Mutations in a minibinder against a Ferruginibacter DUF4843 protein

The target is a DUF4843 domain-containing protein from Ferruginibacter sp.

Target sequence: MKNICLLISTCFIITFSSCKKSYVGDTYDFTNTLAPYVELASKARIKAAQGSVIKITVQMKTALTEDVTVNYSITGAGSAPINGTVVVLRNTVKTIAPITLPTGIVAPGSTVAAKLILTGAIKGSDVLRIGSIVPTTEVINLTITP

Starting binder: SELEEIIKILGNIIFELSKLYKEVEREVMKNPDDKELKEFHRFIEDILETLIKMYNALKKMAQ

All structures and mutational effects described here are computed predictions, not measurements.

Round 1. The binder changes glutamate 4 to tryptophan and glutamate 23 to isoleucine in helix 1, and tyrosine 55 to phenylalanine in helix 2. Glu4 has no stable contact, Glu23 grazes target Leu7, and Tyr55 rests against target Tyr28 and Phe30. Predicted binding is reduced, and the starting design remains the incumbent. No reliable pose emerges, leaving the cause unclear.

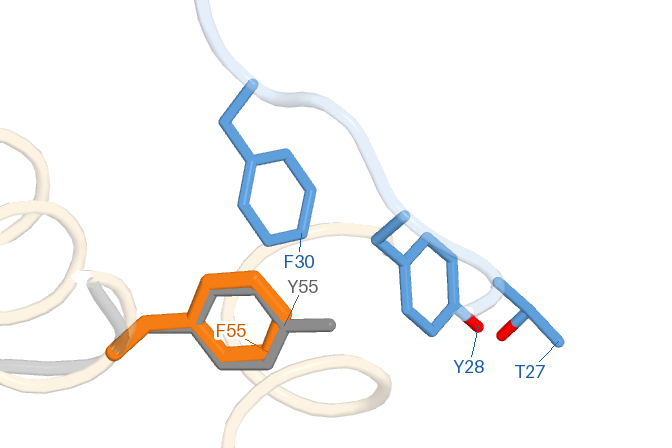
Tyrosine 55 to phenylalanine, overlaid on the earlier pose near target Tyr28 and Phe30, with the old side chain gray, the new one orange and target residues blue. The close-ups each come from a single predicted structure, whose polar contacts are dashed; a bond that most other predictions lack is treated as absent in the text.

Round 2. The mutations are glutamate 23 to arginine and, in helix 2, glutamate 45 to lysine and leucine 48 to valine. Glu23 skims target Leu7, Glu45 forms a salt bridge with target Lys61, and Leu48 contacts target Leu34. The set is expected to hurt and is dropped. The pose is uncertain, but Lys45 may repel target Lys61, and the shorter valine may fit less snugly.

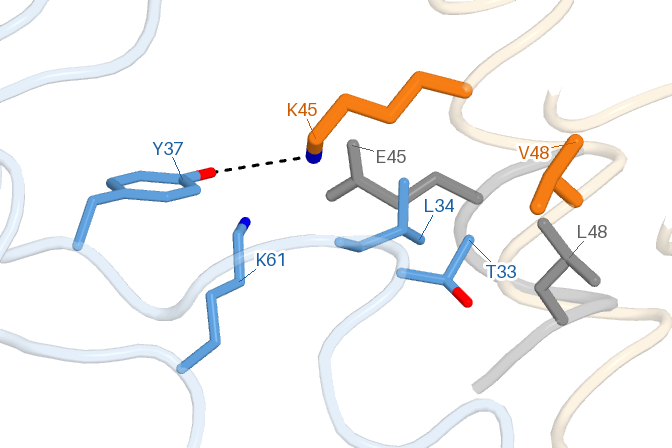
Glutamate 45 to lysine and leucine 48 to valine, with target Leu34, Tyr37 and Lys61.

Round 3. Helix 1 changes phenylalanine 15 to tyrosine and glutamate 16 to methionine, at positions touching target Tyr28 and Thr15, respectively. Predicted binding is essentially unchanged, so the incumbent stays. Tyr15 keeps the ring contact, while Met16 finds no lasting partner, suggesting that the contact with target Thr15 matters little.

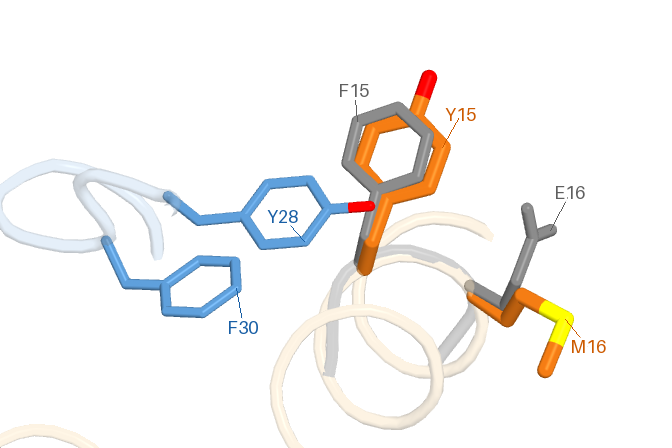
Phenylalanine 15 to tyrosine and glutamate 16 to methionine near target Tyr28 and Phe30, with the old binder overlaid on the new pose.

Round 4. This round changes lysine 8 to arginine in helix 1 and glutamate 49 to valine in helix 2. Lys8 lies against target Tyr23, while Glu49 packs and pairs its charge with target Lys61 and hydrogen-bonds to target Thr62. Predicted binding is greatly improved, and the variant becomes the incumbent. Arg8 holds no steady contact, and Val49 only brushes target Leu34, Lys61 and Thr62. These sparser contacts do not explain the gain, although valine might spare the cost of partly burying a charge.

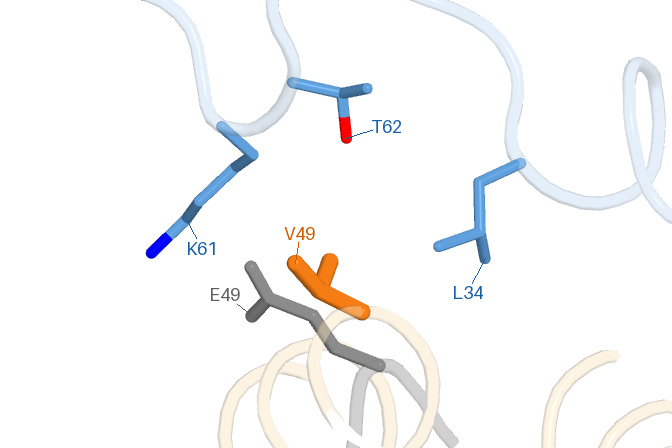
Glutamate 49 to valine, with target Leu34, Lys61 and Thr62.

Round 5. The mutations are leucine 20 to glutamate, at a helix 1 site with no regular target contact, and glutamate 45 to phenylalanine. In the incumbent, Glu45 lies against target Tyr37 and hydrogen-bonds to it. The pair is expected to hurt badly and is discarded. No dependable pose results; phenylalanine cannot keep that hydrogen bond, and Glu20 may disturb the binder's core.

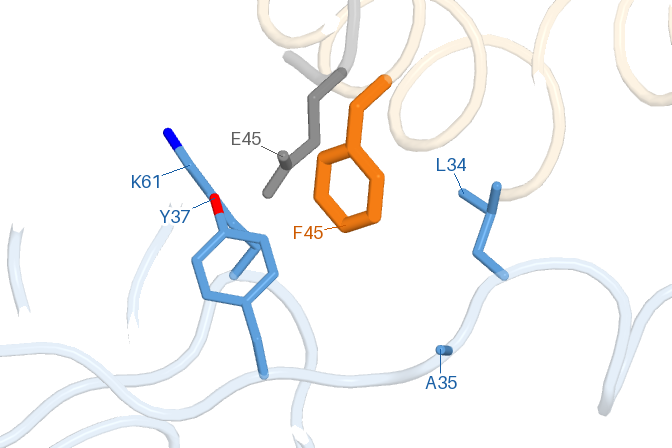
Glutamate 45 to phenylalanine, with target Leu34, Tyr37 and Lys61.

Round 6. Helix 1 changes leucine 20 to isoleucine, tyrosine 21 to leucine and glutamate 25 to glutamine. Leu20 lacks a consistent target partner, Tyr21 meets target Leu34, and Glu25 meets target Ile133. Predicted binding is sharply reduced, and the incumbent stands. The variant cannot be placed confidently, though losing the broad ring against target Leu34 could contribute.

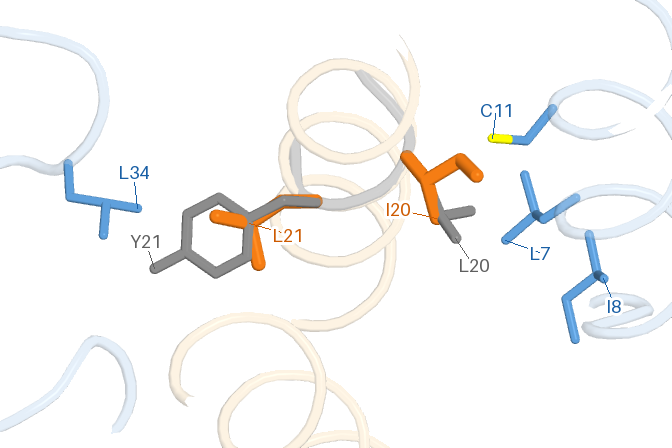
Tyrosine 21 to leucine and leucine 20 to isoleucine, overlaid on the earlier pose near target Leu7, Ile8, Cys11 and Leu34.

Round 7. The binder changes glycine 11 to arginine, glutamate 23 to leucine and glutamate 45 to asparagine. Gly11, in helix 1, lightly touches target Tyr28 and Phe30, Glu23 now has no stable contact, and Glu45 bonds to target Tyr37. Predicted binding is much reduced, and none is kept. With the pose unresolved, one possibility is that arginine crowds the target's rings.

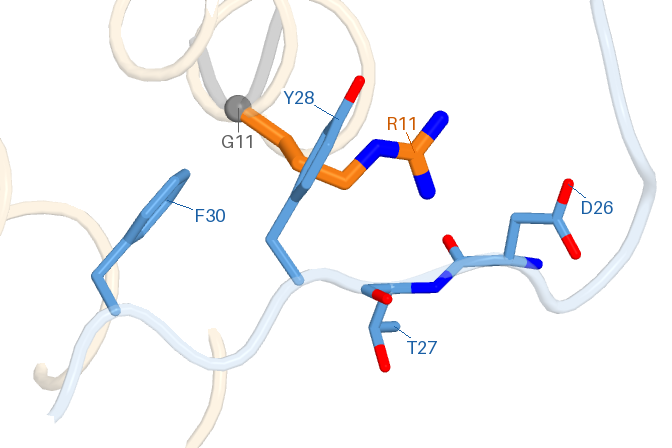
Glycine 11 to arginine, overlaid on the earlier pose near target Tyr28 and Phe30.

Round 8. The mutations are arginine 8 to lysine, asparagine 12 to aspartate and valine 49 to glutamate. Arg8 has no fixed partner, Asn12 in helix 1 hydrogen-bonds to target Tyr28, and Val49 brushes target Leu34, Lys61 and Thr62. They are expected to hurt, so the incumbent holds. In a shifted pose, Lys8 grazes target Tyr23, Asp12 keeps the hydrogen bond, and Glu49 leans on target Lys61 without a salt bridge. Undoing round 4 may explain the loss, but the aspartate could share responsibility.

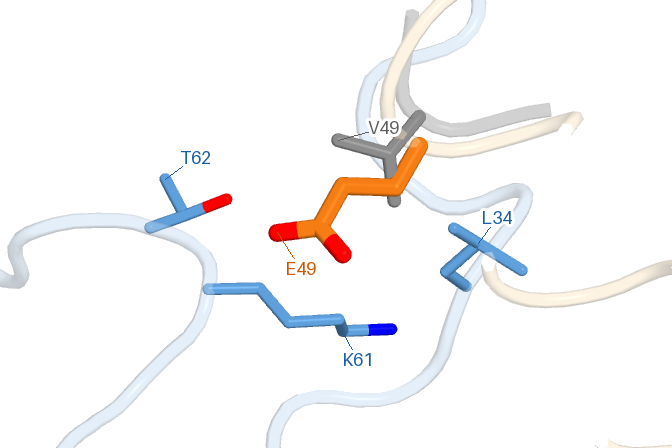
Valine 49 to glutamate, with target Leu34, Lys61 and Thr62.

Round 9. This round changes arginine 8 to leucine, isoleucine 14 to threonine, arginine 42 to tyrosine and tyrosine 55 to phenylalanine. Arg8 is unpartnered, and Ile14 in helix 1 contacts target Phe30. In helix 2, Arg42 forms a salt bridge with target Glu39 near the like-charged target Lys61, while Tyr55 contacts target Tyr28 and Phe30 and hydrogen-bonds to the former's backbone. Predicted binding is about unchanged, and the incumbent is retained. Leu8 reaches target Val24, Thr14 and Phe55 preserve the packing, and Tyr42 hydrogen-bonds to target Glu39 and Lys61 while touching target Ser132 and Pro135. The added contacts may offset the lost salt bridge and the lost bonds from binder positions 55 and 59 to the target backbone.

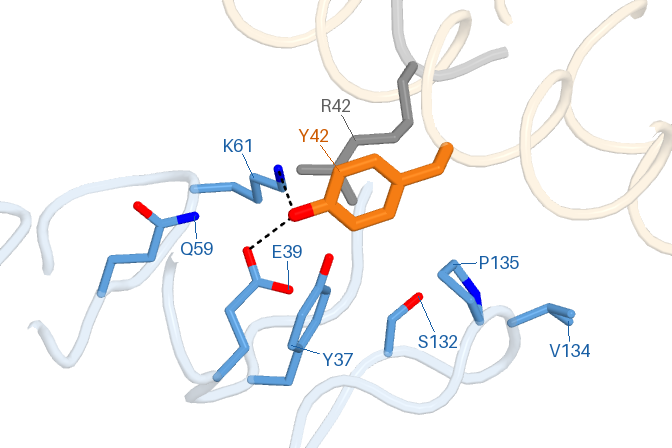
Arginine 42 to tyrosine, with target Glu39, Lys61, Ser132 and Pro135.

Round 10. The mutations are glutamate 23 to arginine and, in helix 2, phenylalanine 40 to glutamate, isoleucine 52 to methionine and lysine 59 to glutamate. Glu23 and Phe40 make no persistent contact, Ile52 sits against target Phe30 and Thr33, and Lys59 hydrogen-bonds to the backbone of target Tyr28. A large reduction in binding is predicted, and the set is rejected. No credible pose appears; flexible methionine may fit less well, and glutamate cannot replace lysine as a hydrogen-bond donor.

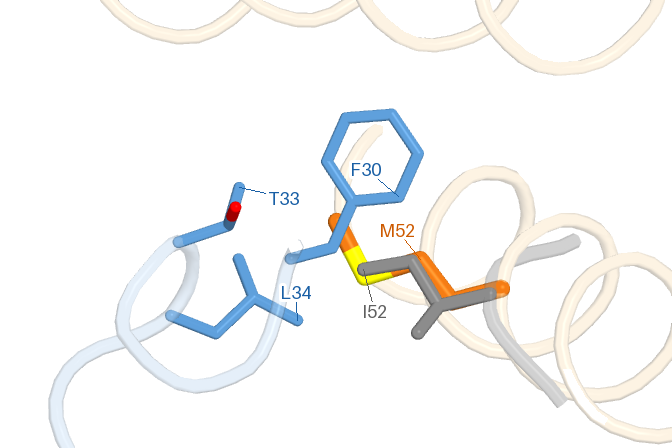
Isoleucine 52 to methionine, overlaid on the earlier pose near target Phe30, Thr33 and Leu34.

Round 11. The binder changes phenylalanine 15 to tyrosine and glutamate 25 to leucine, where the old residues contact target Tyr28 and Ile133, respectively. The pair is expected to hurt considerably and is not adopted. The pose moves: Tyr15 keeps its partner, but Leu25 only skims target Ala35, Arg129 and Ile133. Binder Tyr21 gains a hydrogen bond to the backbone of target Ala35, while binder Arg42 loses its salt bridge. Since Tyr15 appears tolerated in round 3, Leu25 is the likelier cause.

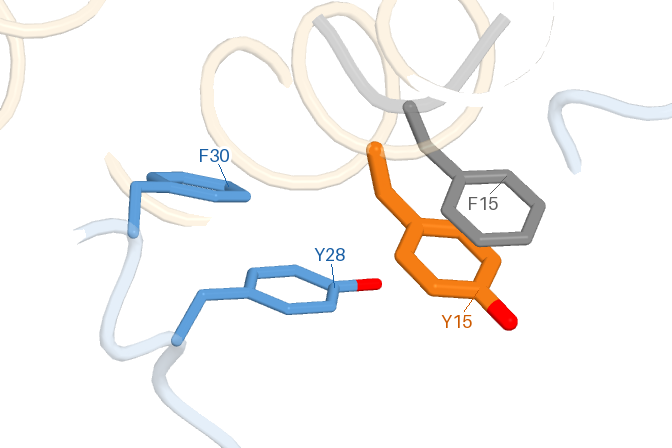
Phenylalanine 15 to tyrosine, with target Tyr28 and Phe30.

Round 12. Helix 1 changes glycine 11 to methionine, tyrosine 21 to methionine and glutamate 23 to histidine. Gly11 grazes target Tyr28 and Phe30, Tyr21 contacts target Leu34, and Glu23 has no steady partner. Predicted binding is reduced, leaving the incumbent in place. Met11 settles against both rings, Met21 still meets target Leu34, and His23 remains unpartnered. Binder Phe15 reaches target Phe30, but binder Asn12 loses its hydrogen bond, perhaps because bulk at position 11 disturbs the local fit.

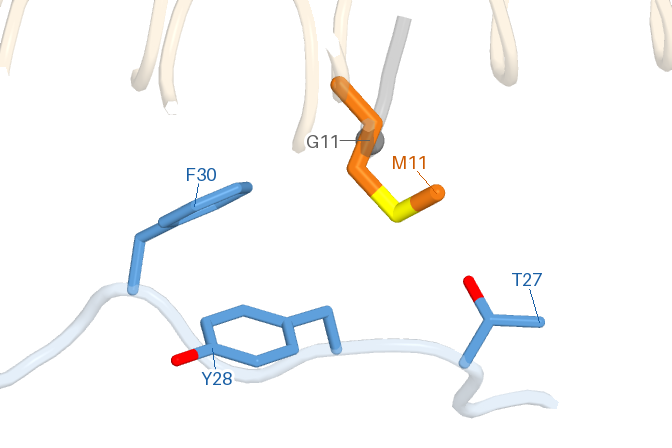
Glycine 11 to methionine, with target Thr27, Tyr28 and Phe30.

Round 13. The mutations are phenylalanine 15 to tyrosine, leucine 17 to glycine and isoleucine 52 to methionine. Phe15 touches target Tyr28, Leu17 has no lasting target contact, and Ile52 touches target Phe30 and Thr33. Predicted binding is strongly reduced, and the variant is set aside. Its pose is indeterminate; glycine may destabilize helix 1, and Met52 is again a suspect.

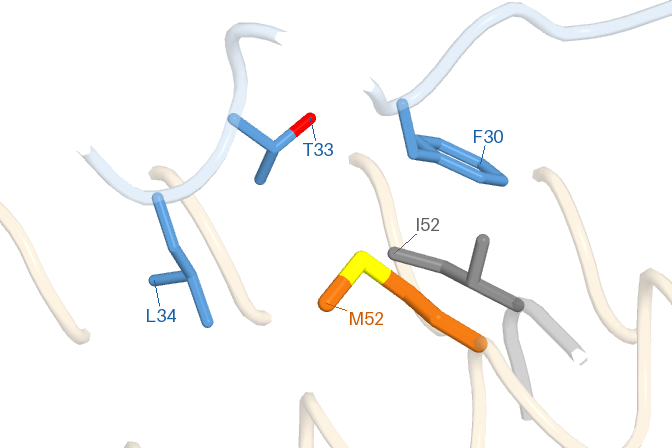
Isoleucine 52 to methionine, with target Phe30, Thr33 and Leu34.

Round 14. Helix 1 changes glutamate 23 to serine, valine 24 to leucine and methionine 29 to glutamine. Of the old residues, only Met29 lightly touches the target, at Ile133. The mutations are expected to hurt and are not carried forward. None of the new residues holds a contact, while the pose shifts and binder Val49 presses against target Lys61. The contacts offer no clear explanation.

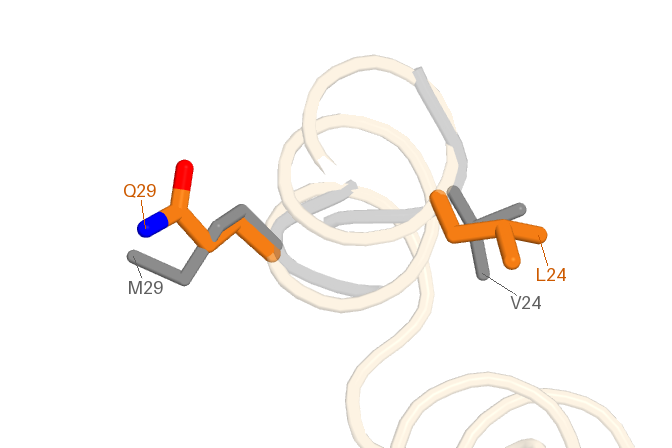
Methionine 29 to glutamine and valine 24 to leucine, with the old binder overlaid on the new pose and no target residue near enough to draw.

Round 15. This round changes asparagine 12 to proline and, in helix 2, lysine 38 to arginine and phenylalanine 40 to leucine. Asn12 hydrogen-bonds to target Tyr28, Lys38 lies against target Val134, and Phe40 has no regular contact. Predicted binding is improved, giving a new incumbent. Pro12 trades the hydrogen bond for packing against the same ring, Arg38 spans target Val134 and Pro135, and Leu40 stays unengaged. Arginine's longer reach may contribute, since proline usually strains a helix.

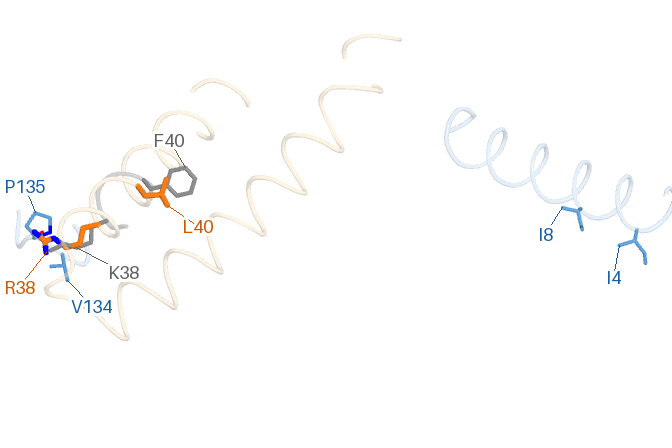
Lysine 38 to arginine and phenylalanine 40 to leucine, with target Ile4, Ile8, Val134 and Pro135.

Round 16. Helix 1 changes proline 12 to asparagine, isoleucine 14 to threonine, phenylalanine 15 to tryptophan and tyrosine 21 to phenylalanine. Pro12 and Phe15 contact target Tyr28, Ile14 target Phe30, and Tyr21 target Leu34. The combination is expected to help and becomes the incumbent. Asn12 restores the hydrogen bond, Trp15 covers both target rings, and Thr14 and Phe21 keep their partners. As the pose shifts, binder Val28 and His41 meet target Ile133, and binder Glu45 meets target Lys61. The wider ring and relief of proline strain are plausible contributors, though neither is isolated.

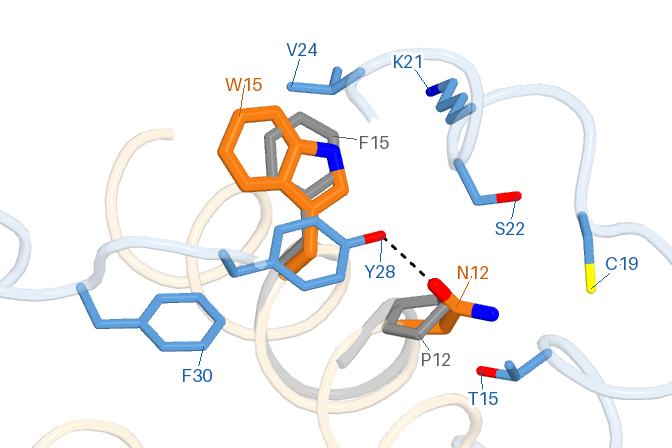
Phenylalanine 15 to tryptophan and proline 12 to asparagine near target Tyr28 and Phe30, with the old binder overlaid on the new pose.

The round 16 design is the best overall, with a confidently modelled interface and predicted binding greatly improved over the start. It carries Arg8, Thr14, Trp15, Phe21, Arg38, Leu40 and Val49.

Final binder: SELEEIIRILGNITWELSKLFKEVEREVMKNPDDKELRELHRFIEDILVTLIKMYNALKKMAQ

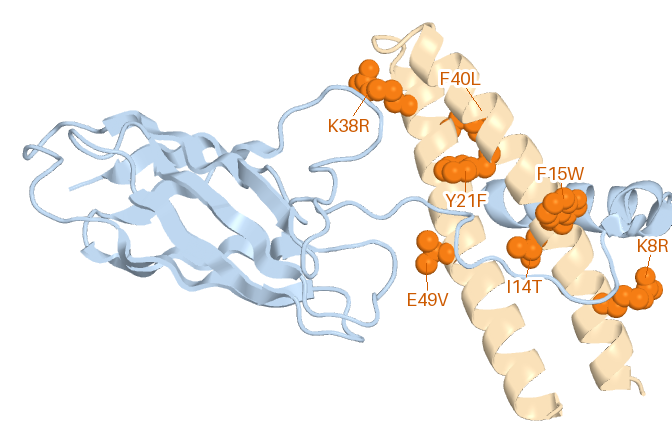
The final complex, with the target pale blue, the binder pale orange and side chains that differ from the start as orange spheres.

The predictions favor covering the target's Tyr28 and Phe30 loop with aromatic residues at binder positions 15 and 55, supported by Asn12, Thr14 and a small residue at 11. Target Leu34 suits an aromatic ring at binder position 21 and the branched, nonpolar Leu48 and Ile52, with Val49 against target Thr62. Binder Glu25, Val28, Arg38 and His41 cover target Ile133 and Val134. At the polar patch, the preferred design sets Arg42 against target Glu39, Glu45 against target Tyr37, and Asp46 against target Lys61.

Because mutations come in groups, the cautions are tentative. The predictions disfavor variants with bulk at binder position 11, a nonaromatic residue at 21, methionine at 52, glycine at 17, or replacements for Leu20, Glu23, Glu25 or Glu45.